# Editing a minibinder against glyoxalase

Glyoxalase target: MSTTPPATPAQYPPHPLAQKDHTGKHPSATSHLRLARPSRDLVAAERFYVEGLGLKVLFRKKHNHHRHNHNDNNEDEENELLMLGFPGAAWHLELVNVNTDNEIKPTPTEEDLLVLYVDGEIDPVVIKRLVEADGTRVTARNPYWEQWGVTVADPDGYRVVLSQRGWVNQFLKTCSIS

Starting binder: MADPGLKKYFEKMEKLVEKAKGASPEDKKKLKSEILKVDLEVLVEFQKTMSYEEHEYANQLLNELMHA

Structure prediction before any mutation:
């Protein structure tokens, strides 16, 4: 049984804005979002995002122990990586631990936010789990986030906001003549 | 801080932080569970009426014990 039937372009009707007179593909409302960040400790990050936030591990790459450090390997084989998300969602978080001479370390600012709009009161057990999973309650720089939600720093210092508001993307509203 | 109910919660958190000074590892674990419960009650009841500075203070007290 083959597991590799290709999807054809016609199986995904184009977004109306993508129906311009160009033949190439454009980012669209249906584009999948990947947010990629460095991490110092993928084990700690996994606890925070899985046990704390409830994401699932979608993919994991670890070092291949059949290779030795002093072998002439390319940079990609020294990286460890973790992809996290809700199965079926149009987004995921990718965390990379870069273990080379050119190590990339997390340098988050207070405004580097991952915001999830939950559209309703946050169950306090989620906050409890985040803190127990090595999350740090922080006070967001913009008071708006404190009024409508809770901000927790992950083990690398990146901030997650759970907002009690709902959100939908909309075009600019037009004035009513009534 | 204006709300008397919030003041009582902050006083409870302050006492837990003080008890944690010099506490055994086992007692600190219990105190961490207790202060987290108090913090969550503050969030549920006062989140929308707390000032920014009151949010900072609550987070400071929680984190002081959680990292003790």
């Amino acid at each position: 049984m083959s597991t590799t039937p290709p999807a054809t372009p016609a199986q995904y009707p184009p977004h109306p804005l993508a129906q311009k007179d160009h033949t190439g593909k454009h980012p669209s409302a249906t584009s999948h979002l990947r947010l990629a960040r460095p991490s110092r400790d993928l084990v700690a990050a996994e606890r925070f995002y899985v046990e704390g936030l409830g994401l699932k591990v979608l993919f994991r790459k670890k070092h291949n122990h059949h290779r030795h450090n002093h072998n002439d390997n390319n940079e990609d084989e020294e990286n460890e990586l973790l992809m996290l998300g809700f199965p079926g969602a149009a987004w995921h978080l990718e965390l990379v631990n870069v273990n080379t001479d050119n190590e990339i370390k997390p340098t988050p600012t207070e405004e580097d936010l991952l915001v999830l709009y939950v559209d309703g009161e946050i169950d306090p057990v989620v906050i409890k789990r985040l803190v127990e999973a090595d999350g740090t309650r922080v006070t967001a720089r913009n008071p708006y986030w404190e009024q409508w939600g809770v901000t927790v720093a992950d083990p690398d210092g990146y901030r997650v906001v759970l907002s009690q508001r709902g959100w939908v993307n909309q075009f600019l509203k037009t004035c009513s003549i009534s | 801080m204006a709300d008397p109910g919030l003041k009582k919660y902050f006083e409870k958190m302050e006492k837990l932080v003080e008890k944690a000074k010099g506490a055994s590892p086992e007692d600190k674990k219990k105190l961490k569970s207790e202060i987290l419960k108090v913090d969550l009650e503050v969030l549920v009841e006062f989140q929308k009426t707390m000032s920014y500075e009151e949010h900072e203070y609550a987070n400071q007290l929680l984190n002081e014990l959680m990292h003790a």

Nothing was measured in a lab; all structures and effects on binding were predicted by a model.

## L40->E + Q47->R + Y52->R

The binder's L40 rested on target P124, I127 and K128, while its Q47 and Y52 hydrogen-bonded to the target backbone at G149 and A140, respectively. For predicted binding, these edits were neutral, so the starting design remained the current lead.

R47 added bonds to target E146 and Q164, but E40 kept only target P124 and R52 lost target P143. Gains and losses may have cancelled.

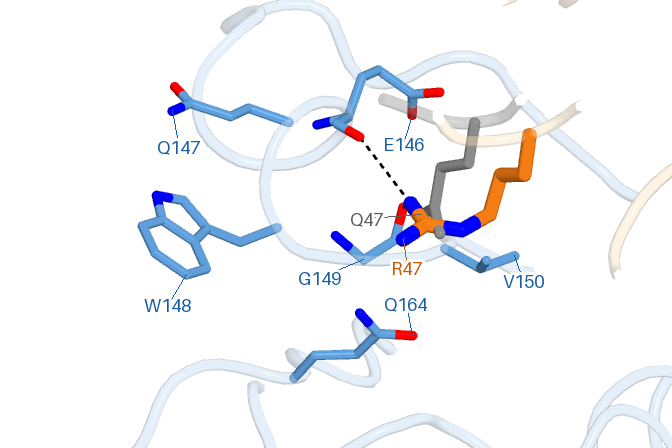
Q47->R near target E146, G149 and Q164, with the old side chain gray, the new one orange and target residues blue. Each close-up shows one of several predicted models, with close polar atoms joined by dashes; only those that persist from model to model count as bonds in the text.

## K48->R + N59->H + N63->D

Binder K48 grazed target Q147 and Q164, while N59 and N63, on helix 3, both hydrogen-bonded to target R137. Set against the current lead, this design's predicted binding was inferior.

R48 and H59 gained contacts, but D63 lost the bond to R137's backbone. That may have mattered, since aspartate lacks asparagine's side-chain hydrogen-bond donor.

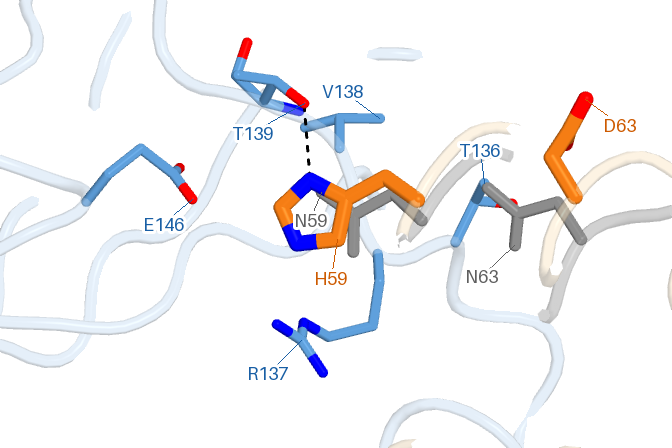
N59->H and N63->D beside target T136, R137 and T139.

## K29->E

K29, on the binder's helix 2, had no lasting contact with the target. The edit yielded a binder expected to grip less firmly than the current lead.

The model could not place it reliably, so no contacts explained the cost of reversing this charge.

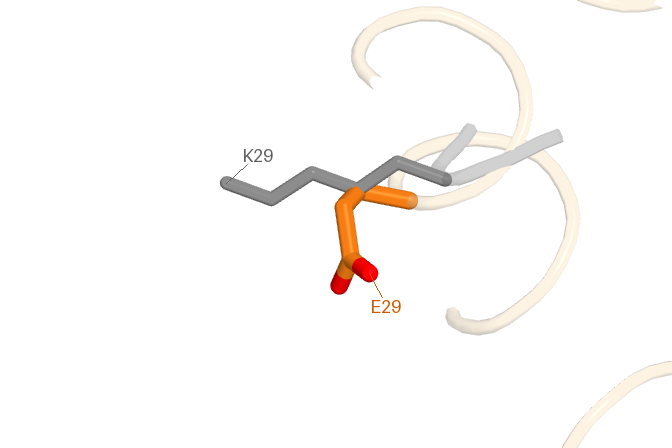
K29->E, with no target residue near enough to draw.

## L36->W + H55->R + H67->T

Binder L36 lay against target K128, V131 and E132, H55 met target E146, and H67 brushed target T136. In the predictions, this design fell far short of the current lead.

No dependable binding arrangement emerged. Tryptophan may have been too bulky for L36's place, though no edit was isolated.

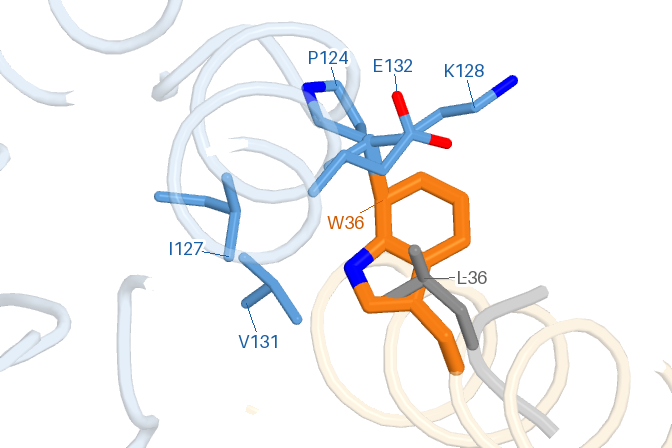
L36->W near target K128, V131 and E132.

## D39->Q + E56->N + N59->Y

Binder D39 formed a salt bridge with target R137, E56 touched target T139, and binder N59 hydrogen-bonded to both of those target residues. For modelled binding, the combination was highly detrimental.

The binder's position became uncertain. Removing R137's charged partner while enlarging another of its neighbors plausibly disrupted this polar network.

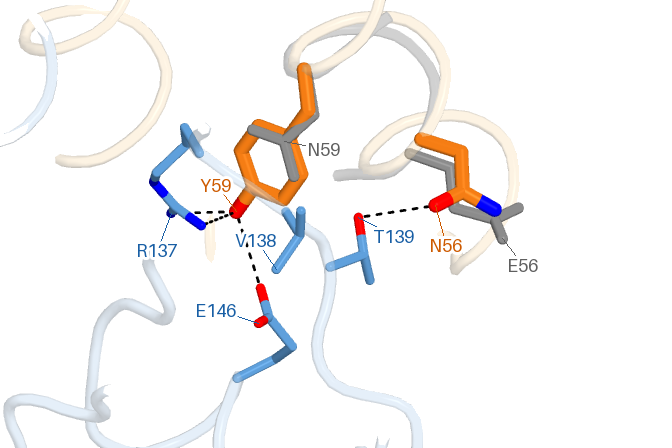
N59->Y and E56->N beside target R137 and T139.

## Q47->R

Q47, in the binder loop between helices 2 and 3, bonded to the backbone of target G149. Compared with the current lead, this variant's predicted binding was superior, and the edit was carried forward.

R47 bonded instead to the backbone of target E146 and Q147. Arginine's reach and multiple donors probably suited the carbonyl oxygens there. Its success alone suggested that L40->E + Y52->R had masked its benefit earlier.

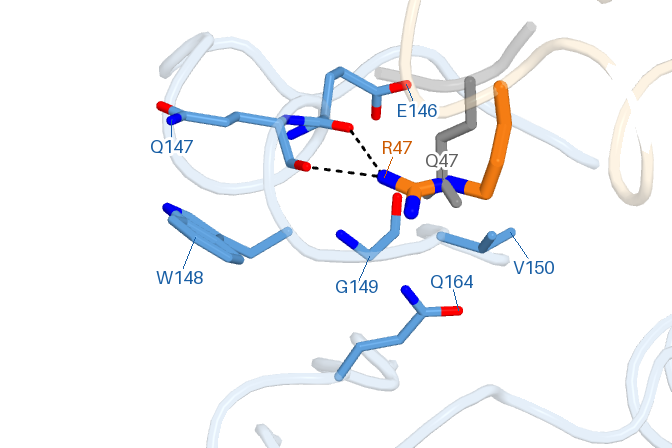
Q47->R beside target E146, Q147 and G149.

## K29->E + H55->R + H67->K

In the new lead, K29 had no stable partner, H55 skimmed target T139 and E146, and H67 rested on target T136. The edits produced a binder predicted to hold on far less firmly.

The binder shifted, with R55 against target E146, K67 disengaged and E29 near target E132. Repulsion between those last two glutamates could explain both this result and that of K29->E alone.

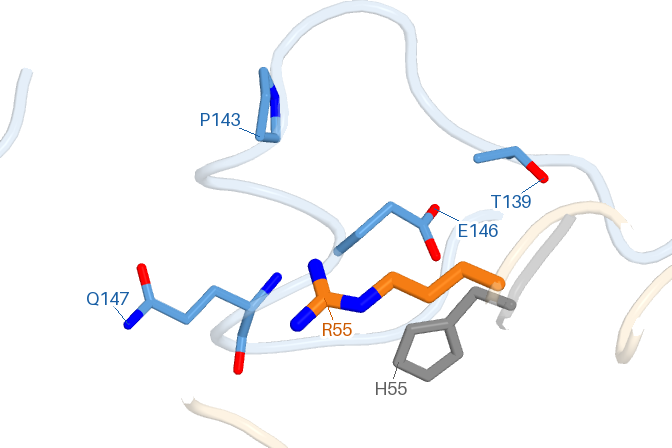
H55->R near target T139, P143 and E146.

## Y52->R + L62->F + M66->F

Along binder helix 3, Y52 covered target T139, P143 and E146, L62 touched target R137, and M66 grazed target V131. This design heavily underperformed the current lead in the model.

Both phenylalanines reached the target helix at K128 and V131, but the binder moved and its L40 lost target I127 and K128. The rings may have displaced helix 2. R52 also lost target P143 and E146.

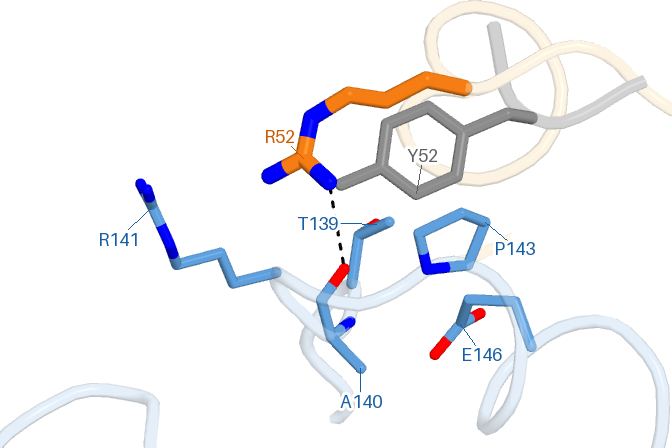
Y52->R beside target T139, A140 and P143.

## L62->F

The binder's L62 leaned on target R137. As far as predicted binding went, phenylalanine here was strongly detrimental even alone.

F62 added target I127 and V131, but the binder shifted again: its L36 left target V131, and its L40 left target I127 and K128. The larger side chain apparently competed for a surface that those leucines already covered.

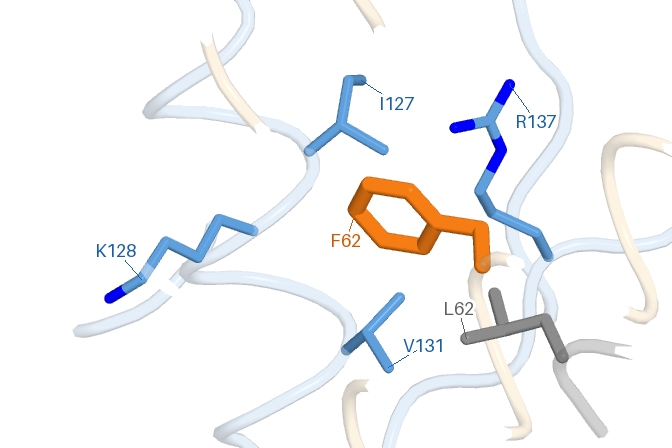
L62->F among target I127, V131 and R137.

## R47->L

Binder R47 hydrogen-bonded to the backbone of target E146 and Q147. Next to the current lead, the leucine variant's computed binding was far inferior.

L47 settled against target V150, and the backbone bonds disappeared. A hydrocarbon side chain cannot form such bonds, and nonpolar contact seemed a poor substitute.

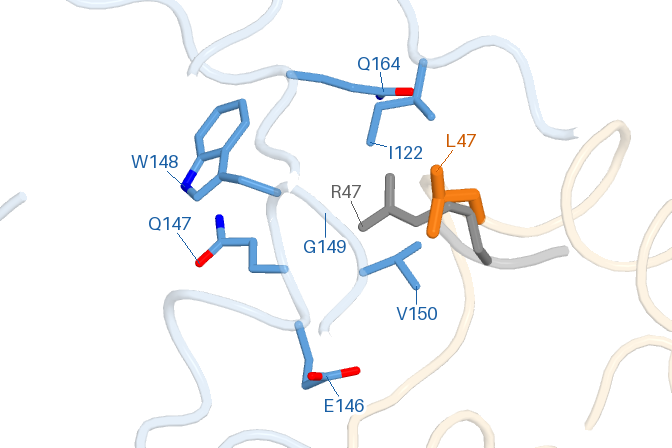
R47->L near target E146, Q147 and V150.

## Y52->R + H55->R + M66->F

Binder Y52 lay across target T139, P143 and E146, while H55 made only light contact nearby, as did M66 with target V131. These edits gave a binder with a much weaker predicted grip than the current lead.

The model found no convincing placement, leaving the cause unclear. Y52->R and M66->F had, however, also appeared together in an earlier large setback.

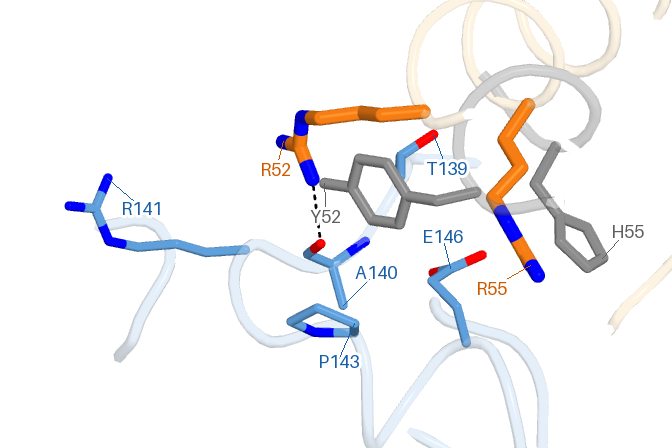
Y52->R and H55->R near target T139, P143 and E146.

## H55->R + E56->D + H67->K

Binder H55 only brushed target T139 and E146, E56 sat against target T139, and H67 against target T136. This design was predicted to outperform the current lead, and all three edits were kept alongside R47.

R55 formed a salt bridge with target E146 and bonded to the target backbone at E146 and G149. D56 and K67 gained hydrogen bonds to target T139 and T136, respectively, while R47 switched to target Q164. This wider polar network probably helped, but no single edit could take the credit. Context mattered: the same R55 and K67 had fared far worse with K29->E in place of E56->D.

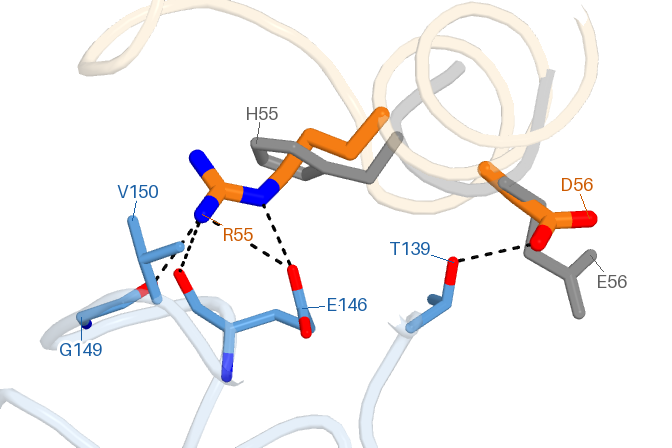
H55->R and E56->D beside target T139, E146 and G149.

## R47->T + R55->E + L62->Y

Binder R47 bonded to target Q164, R55 paired with target E146, and L62 touched target R137. For expected binding, replacing all three was severely detrimental.

No reliable complex was obtained. Plausibly, E55 repelled target E146, threonine was too short at position 47, and tyrosine crowded position 62 as phenylalanine seemed to.

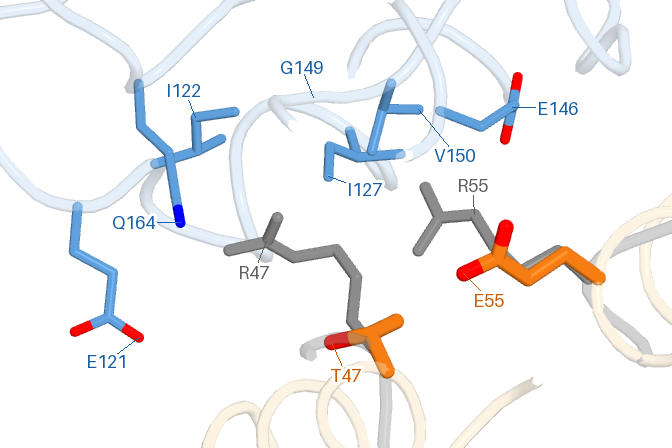
R55->E and R47->T overlaid on the earlier design's pose, near target E146, G149 and Q164.

## D39->E + L40->M + R55->Q

The binder's D39 and R55 made salt bridges with target R137 and E146, respectively, and its L40 contacted target P124 and K128. Weighed against the current lead, this design showed poorer modelled binding.

E39 preserved its bridge and M40 added target V125, but Q55 made only glancing contacts and R47 lost target Q164. Losing R55's charge and backbone bonds was a likely cause, though not tested separately.

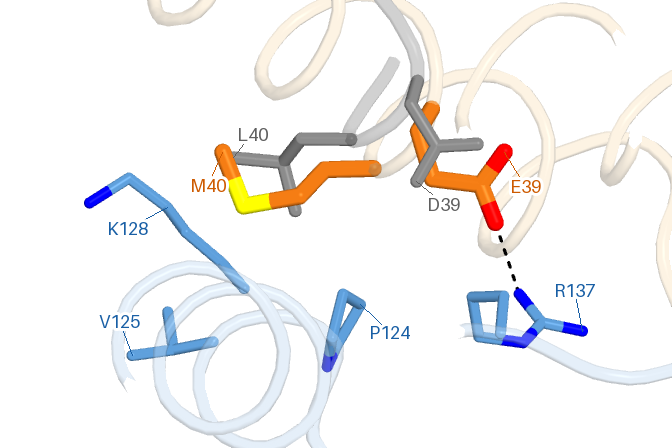
L40->M and D39->E near target P124, V125, K128 and R137.

## A58->N

A58, on binder helix 3, made no consistent target contact. The edit yielded a binder predicted to grip more firmly, which became the current lead.

N58 merely grazed target R137, and binder L62 gained contact with target V131. A subtle repacking may have helped, but the contacts did not clearly explain the gain.

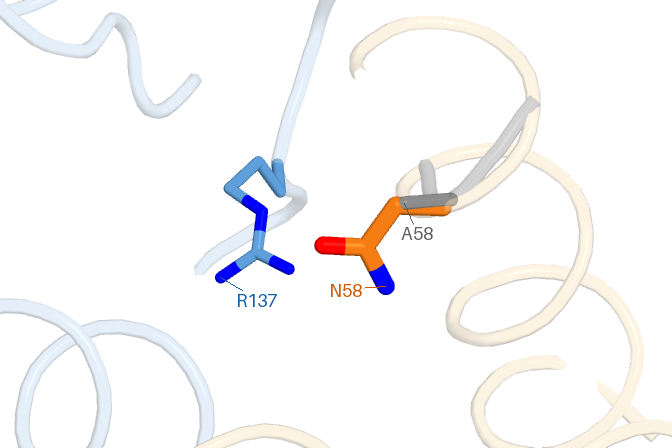
A58->N near target R137.

## Y52->R

Binder Y52 rested on target T139, P143 and E146 and bonded to the backbone of target A140. In predicted binding, this design trailed far behind the current lead.

R52 kept the T139 and A140 contacts but lost the others, and binder R55 lost its bond to target G149. Aromatic rings fit well against proline, so tyrosine probably supplied a surface that flexible arginine could not.

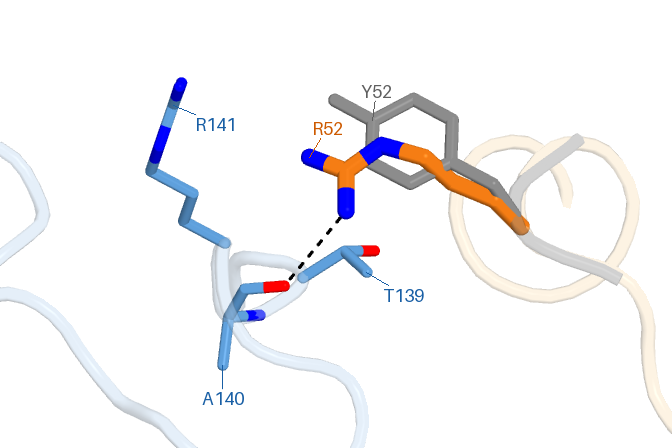
Y52->R near target T139, A140 and R141, with the old binder overlaid on the new pose.

## M66->F

M66, near the binder's C-terminus, nestled against target V131. As for predicted binding, the edit was highly detrimental.

The model could not settle on a bound arrangement. A rigid ring may have been unable to fit where methionine could bend.

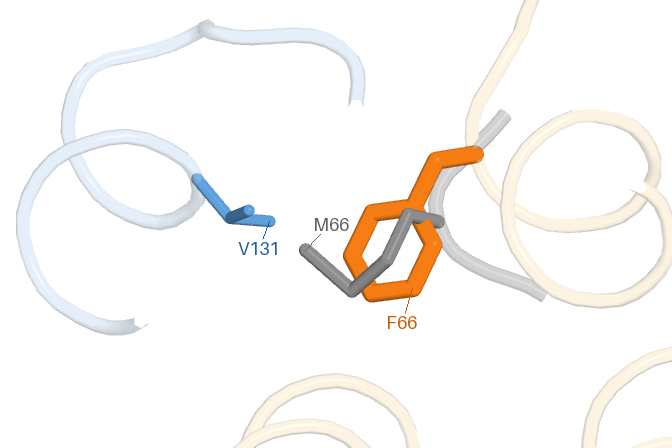
M66->F overlaid on the earlier design's pose, beside target V131.

## The final design

The best design carried Q47->R + H55->R + E56->D + A58->N + H67->K. It was predicted to bind far better than the start, with a confidently modelled interface.

Final binder: MADPGLKKYFEKMEKLVEKAKGASPEDKKKLKSEILKVDLEVLVEFRKTMSYEERDYNNQLLNELMKA

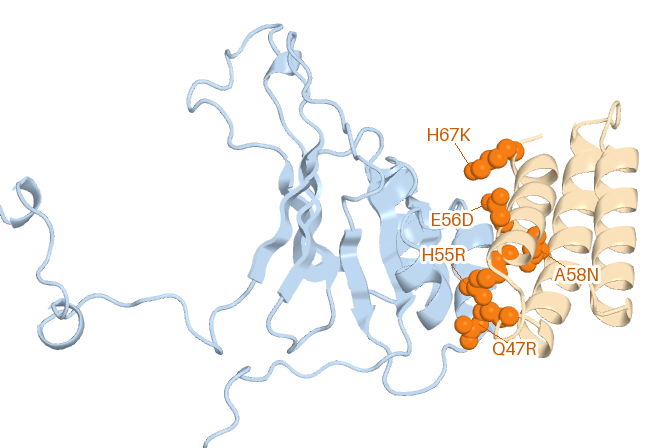
The final complex, with the target pale blue, the binder pale orange and the changed side chains as orange spheres.

## What this target wants from a binder

The predictions favored moderately sized nonpolar side chains against the target helix spanning P124 to V131: binder leucines 36, 40, 43 and 62, with V44 and M66. At binder position 52, they favored tyrosine against target P143.

Elsewhere they favored matched charges and hydrogen bonds. Target R137 took an acid at binder position 39 and asparagines at 59 and 63, with another nearby at 58. Binder arginines at 47 and 55 reached target Q164, E146 and G149, while binder K48, D56 and K67 met target E121, T139 and T136, respectively.

On the binder, the predictions argued against phenylalanine at 62 or 66, arginine at 52, leucine at 47 and glutamate at 29, each unfavorable alone. Replacing R55 also looked costly, though that evidence came only from combined edits.